The target is an acyl carrier protein from Gemmiger.

Target sequence: MQYNDLLEILAEQFDCEPDDLTEDTDLTEDLGADELDATELAWNVGEGIGREVPQEDMAACRTVGDVWRYICENTWHTAQGSF

Starting nanobody binder, numbered sequentially: EVQLVESGGGLVQPGGSLRLSCAASGRTSDIYMLGWFRQAPGKGRELVASIPLDNDFTYYPDSVEGRFTISRDNAKRMVYLQMNSLRAEDTAVYYCAALIELARGTYIIYWGQGTQVTVSS

Structure prediction before any mutation:
Amino acid sequence: MQYNDLLEILAEQFDCEPDDLTEDTDLTEDLGADELDATELAWNVGEGIGREVPQEDMAACRTVGDVWRYICENTWHTAQGSF
Amino acid sequence: EVQLVESGGGLVQPGGSLRLSCAASGRTSDIYMLGWFRQAPGKGRELVASIPLDNDFTYYPDSVEGRFTISRDNAKRMVYLQMNSLRAEDTAVYYCAALIELARGTYIIYWGQGTQVTVSS
């Protein structure tokens, strides 16, 4: 899952343009994310990285950059066979 | 198939710096991400830096953020790890790794042989 794929997911979910998003964009304060948004994001991220993502892990991410860092770490863990 | 060869390990004093290099060969166009892992004696392998092949959105765990920098030179098929402000707890065998995406959600890792980094006075 590439960084631009994440931006497209967020843009579709929050009805904005990918170009409006930066690494520092706050999911709650800038995009208005709630618990349902965290659940939807966890589903989309999980499909991208090949493992189930708990809603609470996405809820703990404050910014777009936090979500990207989560994706990077957990993609390597998926390849290692970690759960 | 990808082959990875690390170099640049050695003995360094606390607070010192060291730069690791990794040469990649084989089917390097299939690489999705490059990374550095480390393994201290009796411990599992720990990811310490990651960089995608086609962008600069790097990842570092808290234990090394601000001290370690991953970079790559795609033309030379090289990946580097600059390690600054080294501490005794950074002592480990460091591995270069290449992540290949076979299909969406399906990945494999190719590993280098490892290079020893020892931080001691």

All structures and outcomes here are computed, not measured.

The first mutant changes binder Tyr32 to His, Leu34 to Phe, Tyr107 to Leu and Ile109 to Val. Both tyrosines hydrogen-bond to the backbone of target Met1, while Leu34 grazes target Trp76 and Ile109 rests against it. The combination is predicted to weaken binding. No reliable pose emerges, perhaps because the shorter side chains at 107 and 109 cover less of the target.

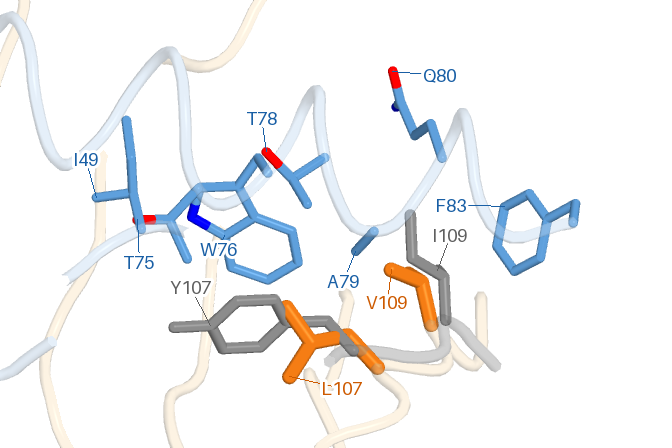
Tyr107 to Leu and Ile109 to Val, with old side chains gray, new ones orange and target residues, including Thr75 and Trp76, blue. The close-ups each come from a single predicted structure, whose polar contacts are dashed; the description keeps to bonds found in a majority of the models.

The next mutant changes Gly35 to Phe, beside target Trp76, and Tyr59 to Ile. Tyr59, in CDR2, lies along target Arg69 and Cys72 and hydrogen-bonds to Glu73. The pair underperforms in silico. Its placement is uncertain; crowding at position 35 or loss of the tyrosine could be responsible.

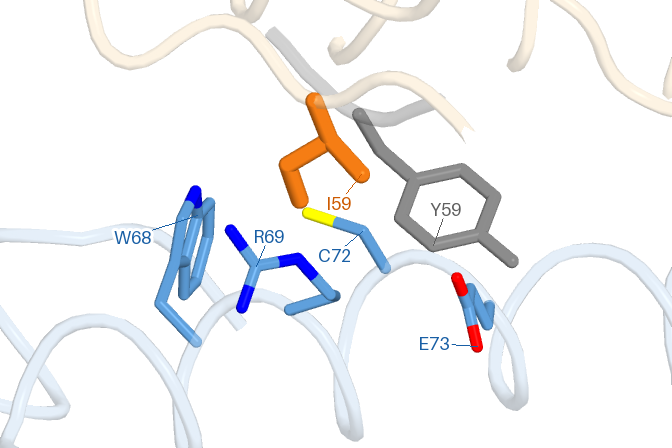
Tyr59 to Ile beside target Arg69, Cys72 and Glu73.

Gly35 to Arg and Arg104 to Ser alter residues that only brush target Trp76 and Glu47, respectively. A large predicted loss follows, with no dependable pose. A long, charged side chain may fit poorly beside the tryptophan.

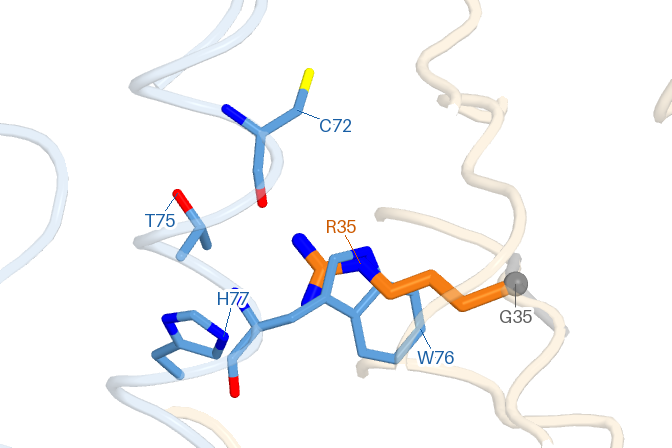
Gly35 to Arg, overlaid on the earlier pose, near target Trp76.

Tyr32 to Gln in CDR1 and Tyr107 to His in CDR3 replace rings that contact target Met1 and Gln2, and target Ile49, Thr75 and Ala79, respectively. The modelled interface improves, making this the running best. Gln32 keeps the hydrogen bond to target Met1, His107 meets target Thr75, and binder Trp111 reaches target Gln80. A compact polar ring may suit position 107, though neither edit is tested alone.

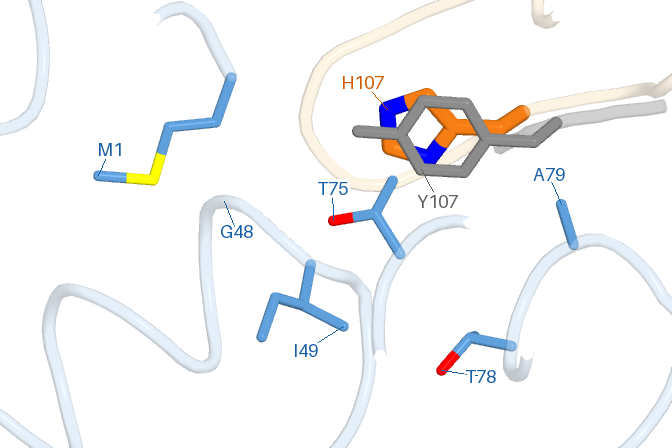
Tyr107 to His among target Met1, Ile49 and Thr75.

Onto that design go Tyr59 to Glu, Gly105 to Thr, His107 to Phe and Ile109 to Asp. The old residues meet the target at Glu73, Glu47 to Gly50 (lightly), Thr75 and Trp76, respectively. The set is computed to be strongly unfavorable and finds no convincing pose. Glu59 may repel target Glu73, and Asp109 would put charge against an aromatic surface.

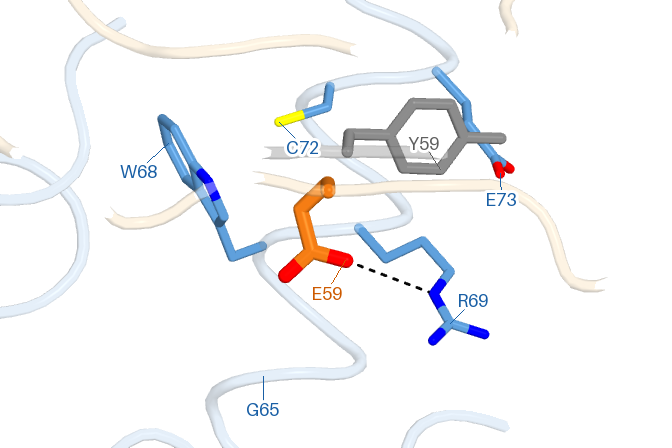
Tyr59 to Glu facing target Arg69 and Glu73.

Another mutant alters CDR3: Ala97 to Leu, Arg104 to Lys, Gly105 to Tyr and Ile109 to Gln. Ala97 and Ile109 press on target Trp76, while the other two skim target Glu47. Predicted binding weakens sharply, and the pose is unresolved. Added bulk and lost nonpolar contact are both plausible causes.

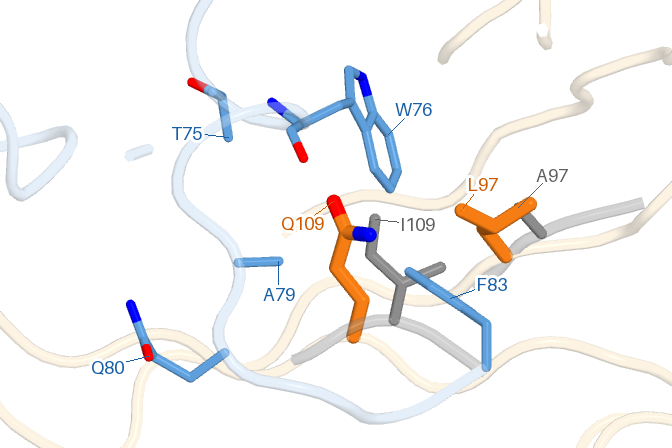
Ile109 to Gln and Ala97 to Leu around target Trp76 and Ala79.

Asp54 to Asn, Asn55 to Arg, Phe57 to Tyr and Ala98 to Tyr come next. Phe57 leans on target Tyr3; the others lightly touch target Gln2, Tyr3 and Trp76, respectively. Predicted binding is essentially unchanged, so the running best stays. In a shifted pose, Arg55 forms a salt bridge with target Glu23 and Tyr57 hydrogen-bonds to target Glu73. Contacts lost by binder Ser50 and Tyr59 may offset these additions.

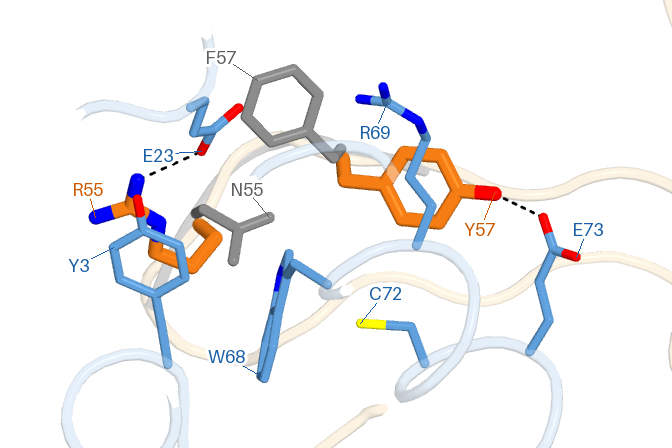
Phe57 to Tyr and Asn55 to Arg near target Glu23 and Glu73, with the old binder overlaid on the new pose.

Pro52 to Phe is paired with Ile109 to Ser. Pro52, in CDR2, just reaches target Gln2 and Trp68, while Ile109 lies against target Trp76, Ala79 and Gln80. This mutant underperforms badly in silico and cannot be placed reliably. Serine gives up most of isoleucine's nonpolar surface, and replacing proline may also reshape the loop.

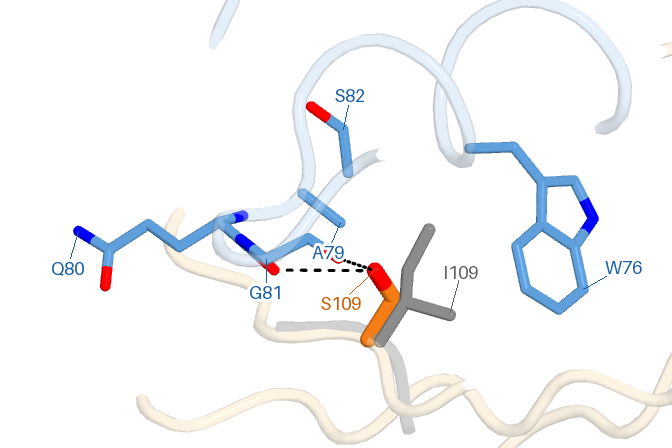
Ile109 to Ser beside target Trp76, Ala79 and Gln80.

Asp54 to Asn returns with Gly105 to Asn. The old residues make only glancing contact, with target Gln2 and with target Glu47 to Gly50. The result is a predicted loss. Asn105 settles against target Gly50, but binder Tyr59 leaves target Arg69 and Cys72, and binder Trp111 leaves target Gln80. A side chain at 105 may disturb packing elsewhere.

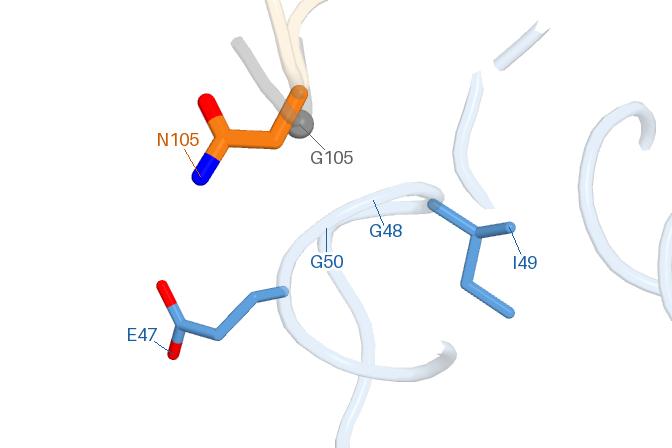
Gly105 to Asn against target Glu47, Gly48, Ile49 and Gly50.

Leu34 to Tyr in CDR1 accompanies Phe57 to His in CDR2. The leucine hardly meets target Trp76, and the phenylalanine rests on target Tyr3. These edits are predicted to strengthen binding, and both enter the running best. His57 contacts target Tyr3, Glu23 and Trp68, hydrogen-bonding to Glu23 through its ring and to Trp68 through its backbone. Since Tyr34 stays peripheral, the polar ring is a plausible explanation, although the two edits are not separated.

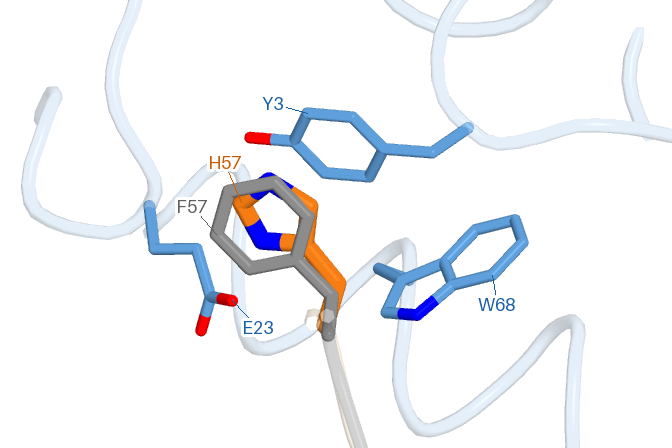
Phe57 to His among target Tyr3, Glu23 and Trp68.

The following mutant carries Asp54 to Thr and His107 to Leu. Asp54 grazes target Gln2, and His107 sits against target Thr75. The modelled interface deteriorates markedly. Thr54 remains marginal, Leu107 contacts target Ala79 instead of Thr75, and binder Gln32 loses its hydrogen bond to target Met1. Leucine may be unable to support the polar contacts around the target's N-terminus.

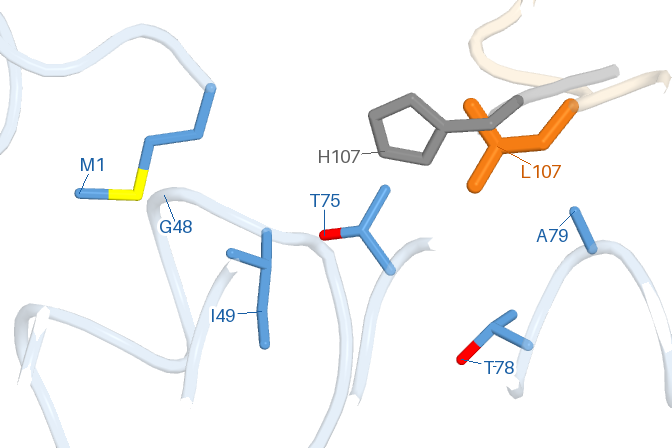
His107 to Leu near target Met1, Thr75 and Ala79.

Gly35 to Ile and Gly105 to Arg add side chains where the binder skims target Trp76 and the target stretch from Glu47 to Gly50. The pair is computed to be highly unfavorable, with no trustworthy pose. Either site may lack room for so large a residue.

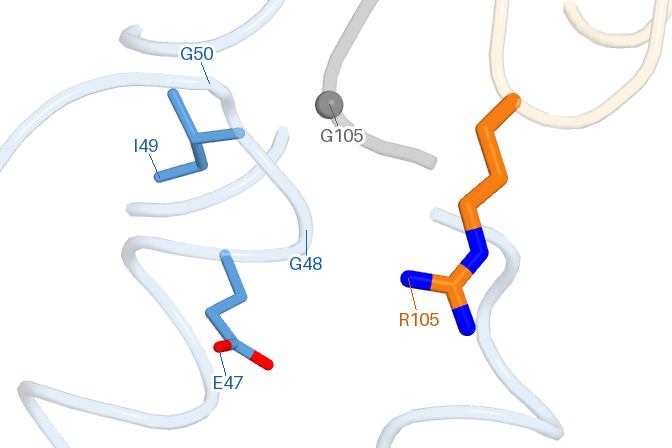
Gly105 to Arg, overlaid on the earlier pose, beside target Glu47 to Gly50.

Next come Tyr34 to Val, Gly35 to Asp, Tyr59 to Asp and Gly105 to Leu. The first two positions border target Trp76, Tyr59 covers target Arg69, Cys72 and Glu73, and Gly105 brushes target Gly48 and its neighbors. The predicted loss is large, and the binder's position is unclear. Acidic groups beside target Trp76 and Glu73 could both be costly, as could bulk at 105.

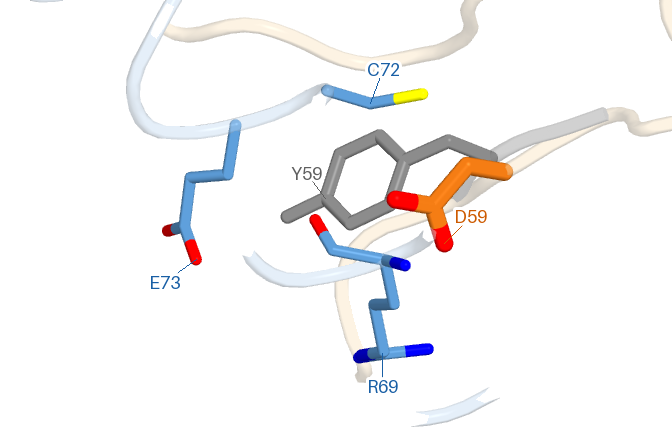
Tyr59 to Asp, overlaid on the earlier pose, facing target Arg69, Cys72 and Glu73.

Tyr59 to His and His107 to Asn change residues that rest on target Arg69, Cys72 and Glu73, and on target Thr75, respectively. Binding is predicted to weaken. His59 keeps the same neighbors and Asn107 hydrogen-bonds to the backbone of target Thr75, but binder Ser50 parts from target Trp76 and binder Phe37 from target Gln80. The smaller side chains may seat the binder less snugly.

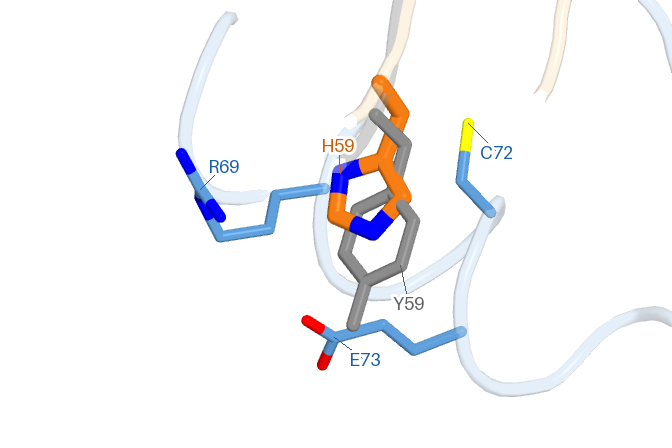
Tyr59 to His along target Arg69, Cys72 and Glu73.

A further mutant combines Pro52 to Asp, Asn55 to Arg, His57 to Leu and Ile109 to Arg. Pro52 and Asn55 lightly touch target Trp68 and Tyr3, His57 hydrogen-bonds to target Glu23, and Ile109 spans target Trp76, Ala79 and Gln80. It underperforms the running best in silico. Asp52, Arg55 and Arg109 make new hydrogen bonds, including ones to target Gln2, Asn4 and the Trp76 backbone, respectively. However, Leu57 cannot keep the bond to target Glu23, and binder Gln32 and Ser50 lose theirs to target Met1 and Trp76, which may outweigh the additions.

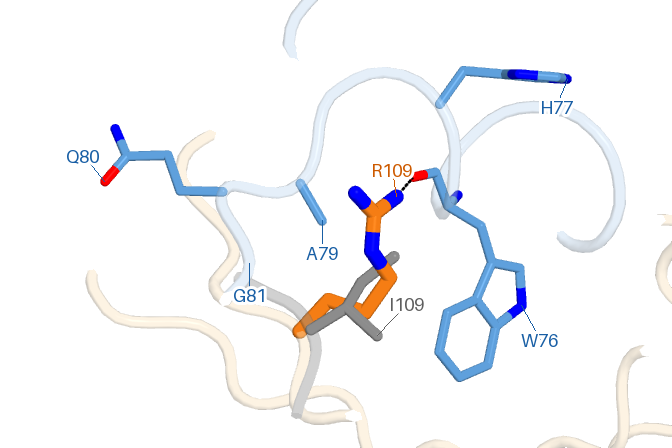
Ile109 to Arg beside target Trp76, Ala79 and Gln80.

Gly35 to Asn, Asp54 to Glu, Arg104 to Pro and Ile108 to Val are made together. Gly35 and Asp54 graze target Trp76 and Gln2, Arg104 now leans on target Glu47, and Ile108 has no consistent partner. The set is computed to be favorable and becomes the running best. The new residues touch the target faintly at most, but binder Tyr59 hydrogen-bonds to target Glu73, and binder Gln32 and Met33 reach target Gln2 and Cys72. Some packing on target Trp76 and Gln80 is lost, so the contacts do not clearly explain the result. Proline may help by stiffening CDR3.

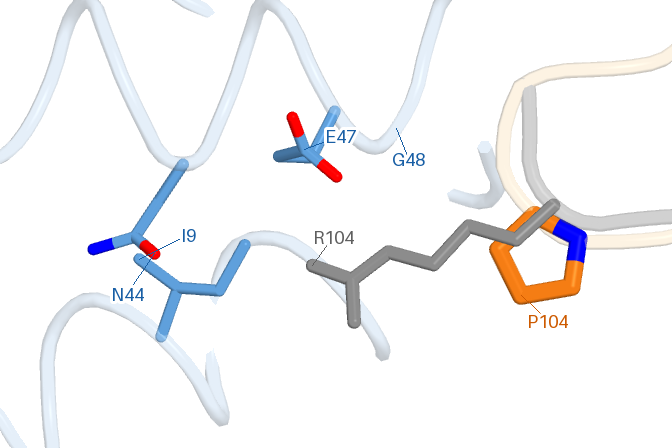
Arg104 to Pro near target Glu47 and Gly48.

This mutant is the best overall, with a large predicted gain over the start. It carries Tyr32 to Gln, Leu34 to Tyr, Gly35 to Asn, Asp54 to Glu, Phe57 to His, Arg104 to Pro, Tyr107 to His and Ile108 to Val, and its interface is modelled with confidence.

Final sequence: EVQLVESGGGLVQPGGSLRLSCAASGRTSDIQMYNWFRQAPGKGRELVASIPLENDHTYYPDSVEGRFTISRDNAKRMVYLQMNSLRAEDTAVYYCAALIELAPGTHVIYWGQGTQVTVSS

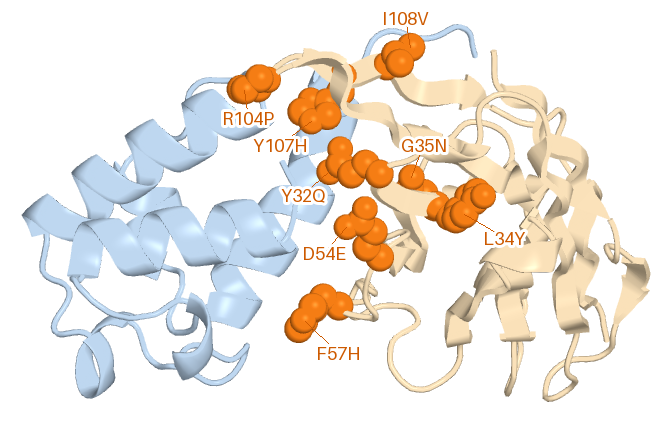
The final complex, with the target pale blue, the binder pale orange and side chains that differ from the start as orange spheres.

The predictions favor a binder that covers the target's helical surface from Trp68 to Trp76 and makes hydrogen bonds around it. In CDR2, they favor His57, a polar ring that contacts target Tyr3 and Trp68 while bonding to Glu23, and Tyr59, which lies along target Arg69 and Cys72 and reaches Glu73. Binder Gln32 and His107 supply polar side chains for the backbone of target Met1. Binder Gly105 bonds backbone to backbone with target Glu47 and Gly48, and Ile109 offers a nonpolar side chain to target Ala79. The framework contributes too, with Phe37 on target Trp76 and Arg45, Tyr95 and Trp111 against target Phe83.

The predictions disfavor replacing binder Tyr59, Gly105 or Ile109, and exchanging His107 for Leu, Phe or Asn. At position 35 they accept the modest, neutral asparagine but disfavor bulky or charged residues. Because every mutant combines edits, these preferences are inferences from recurring patterns.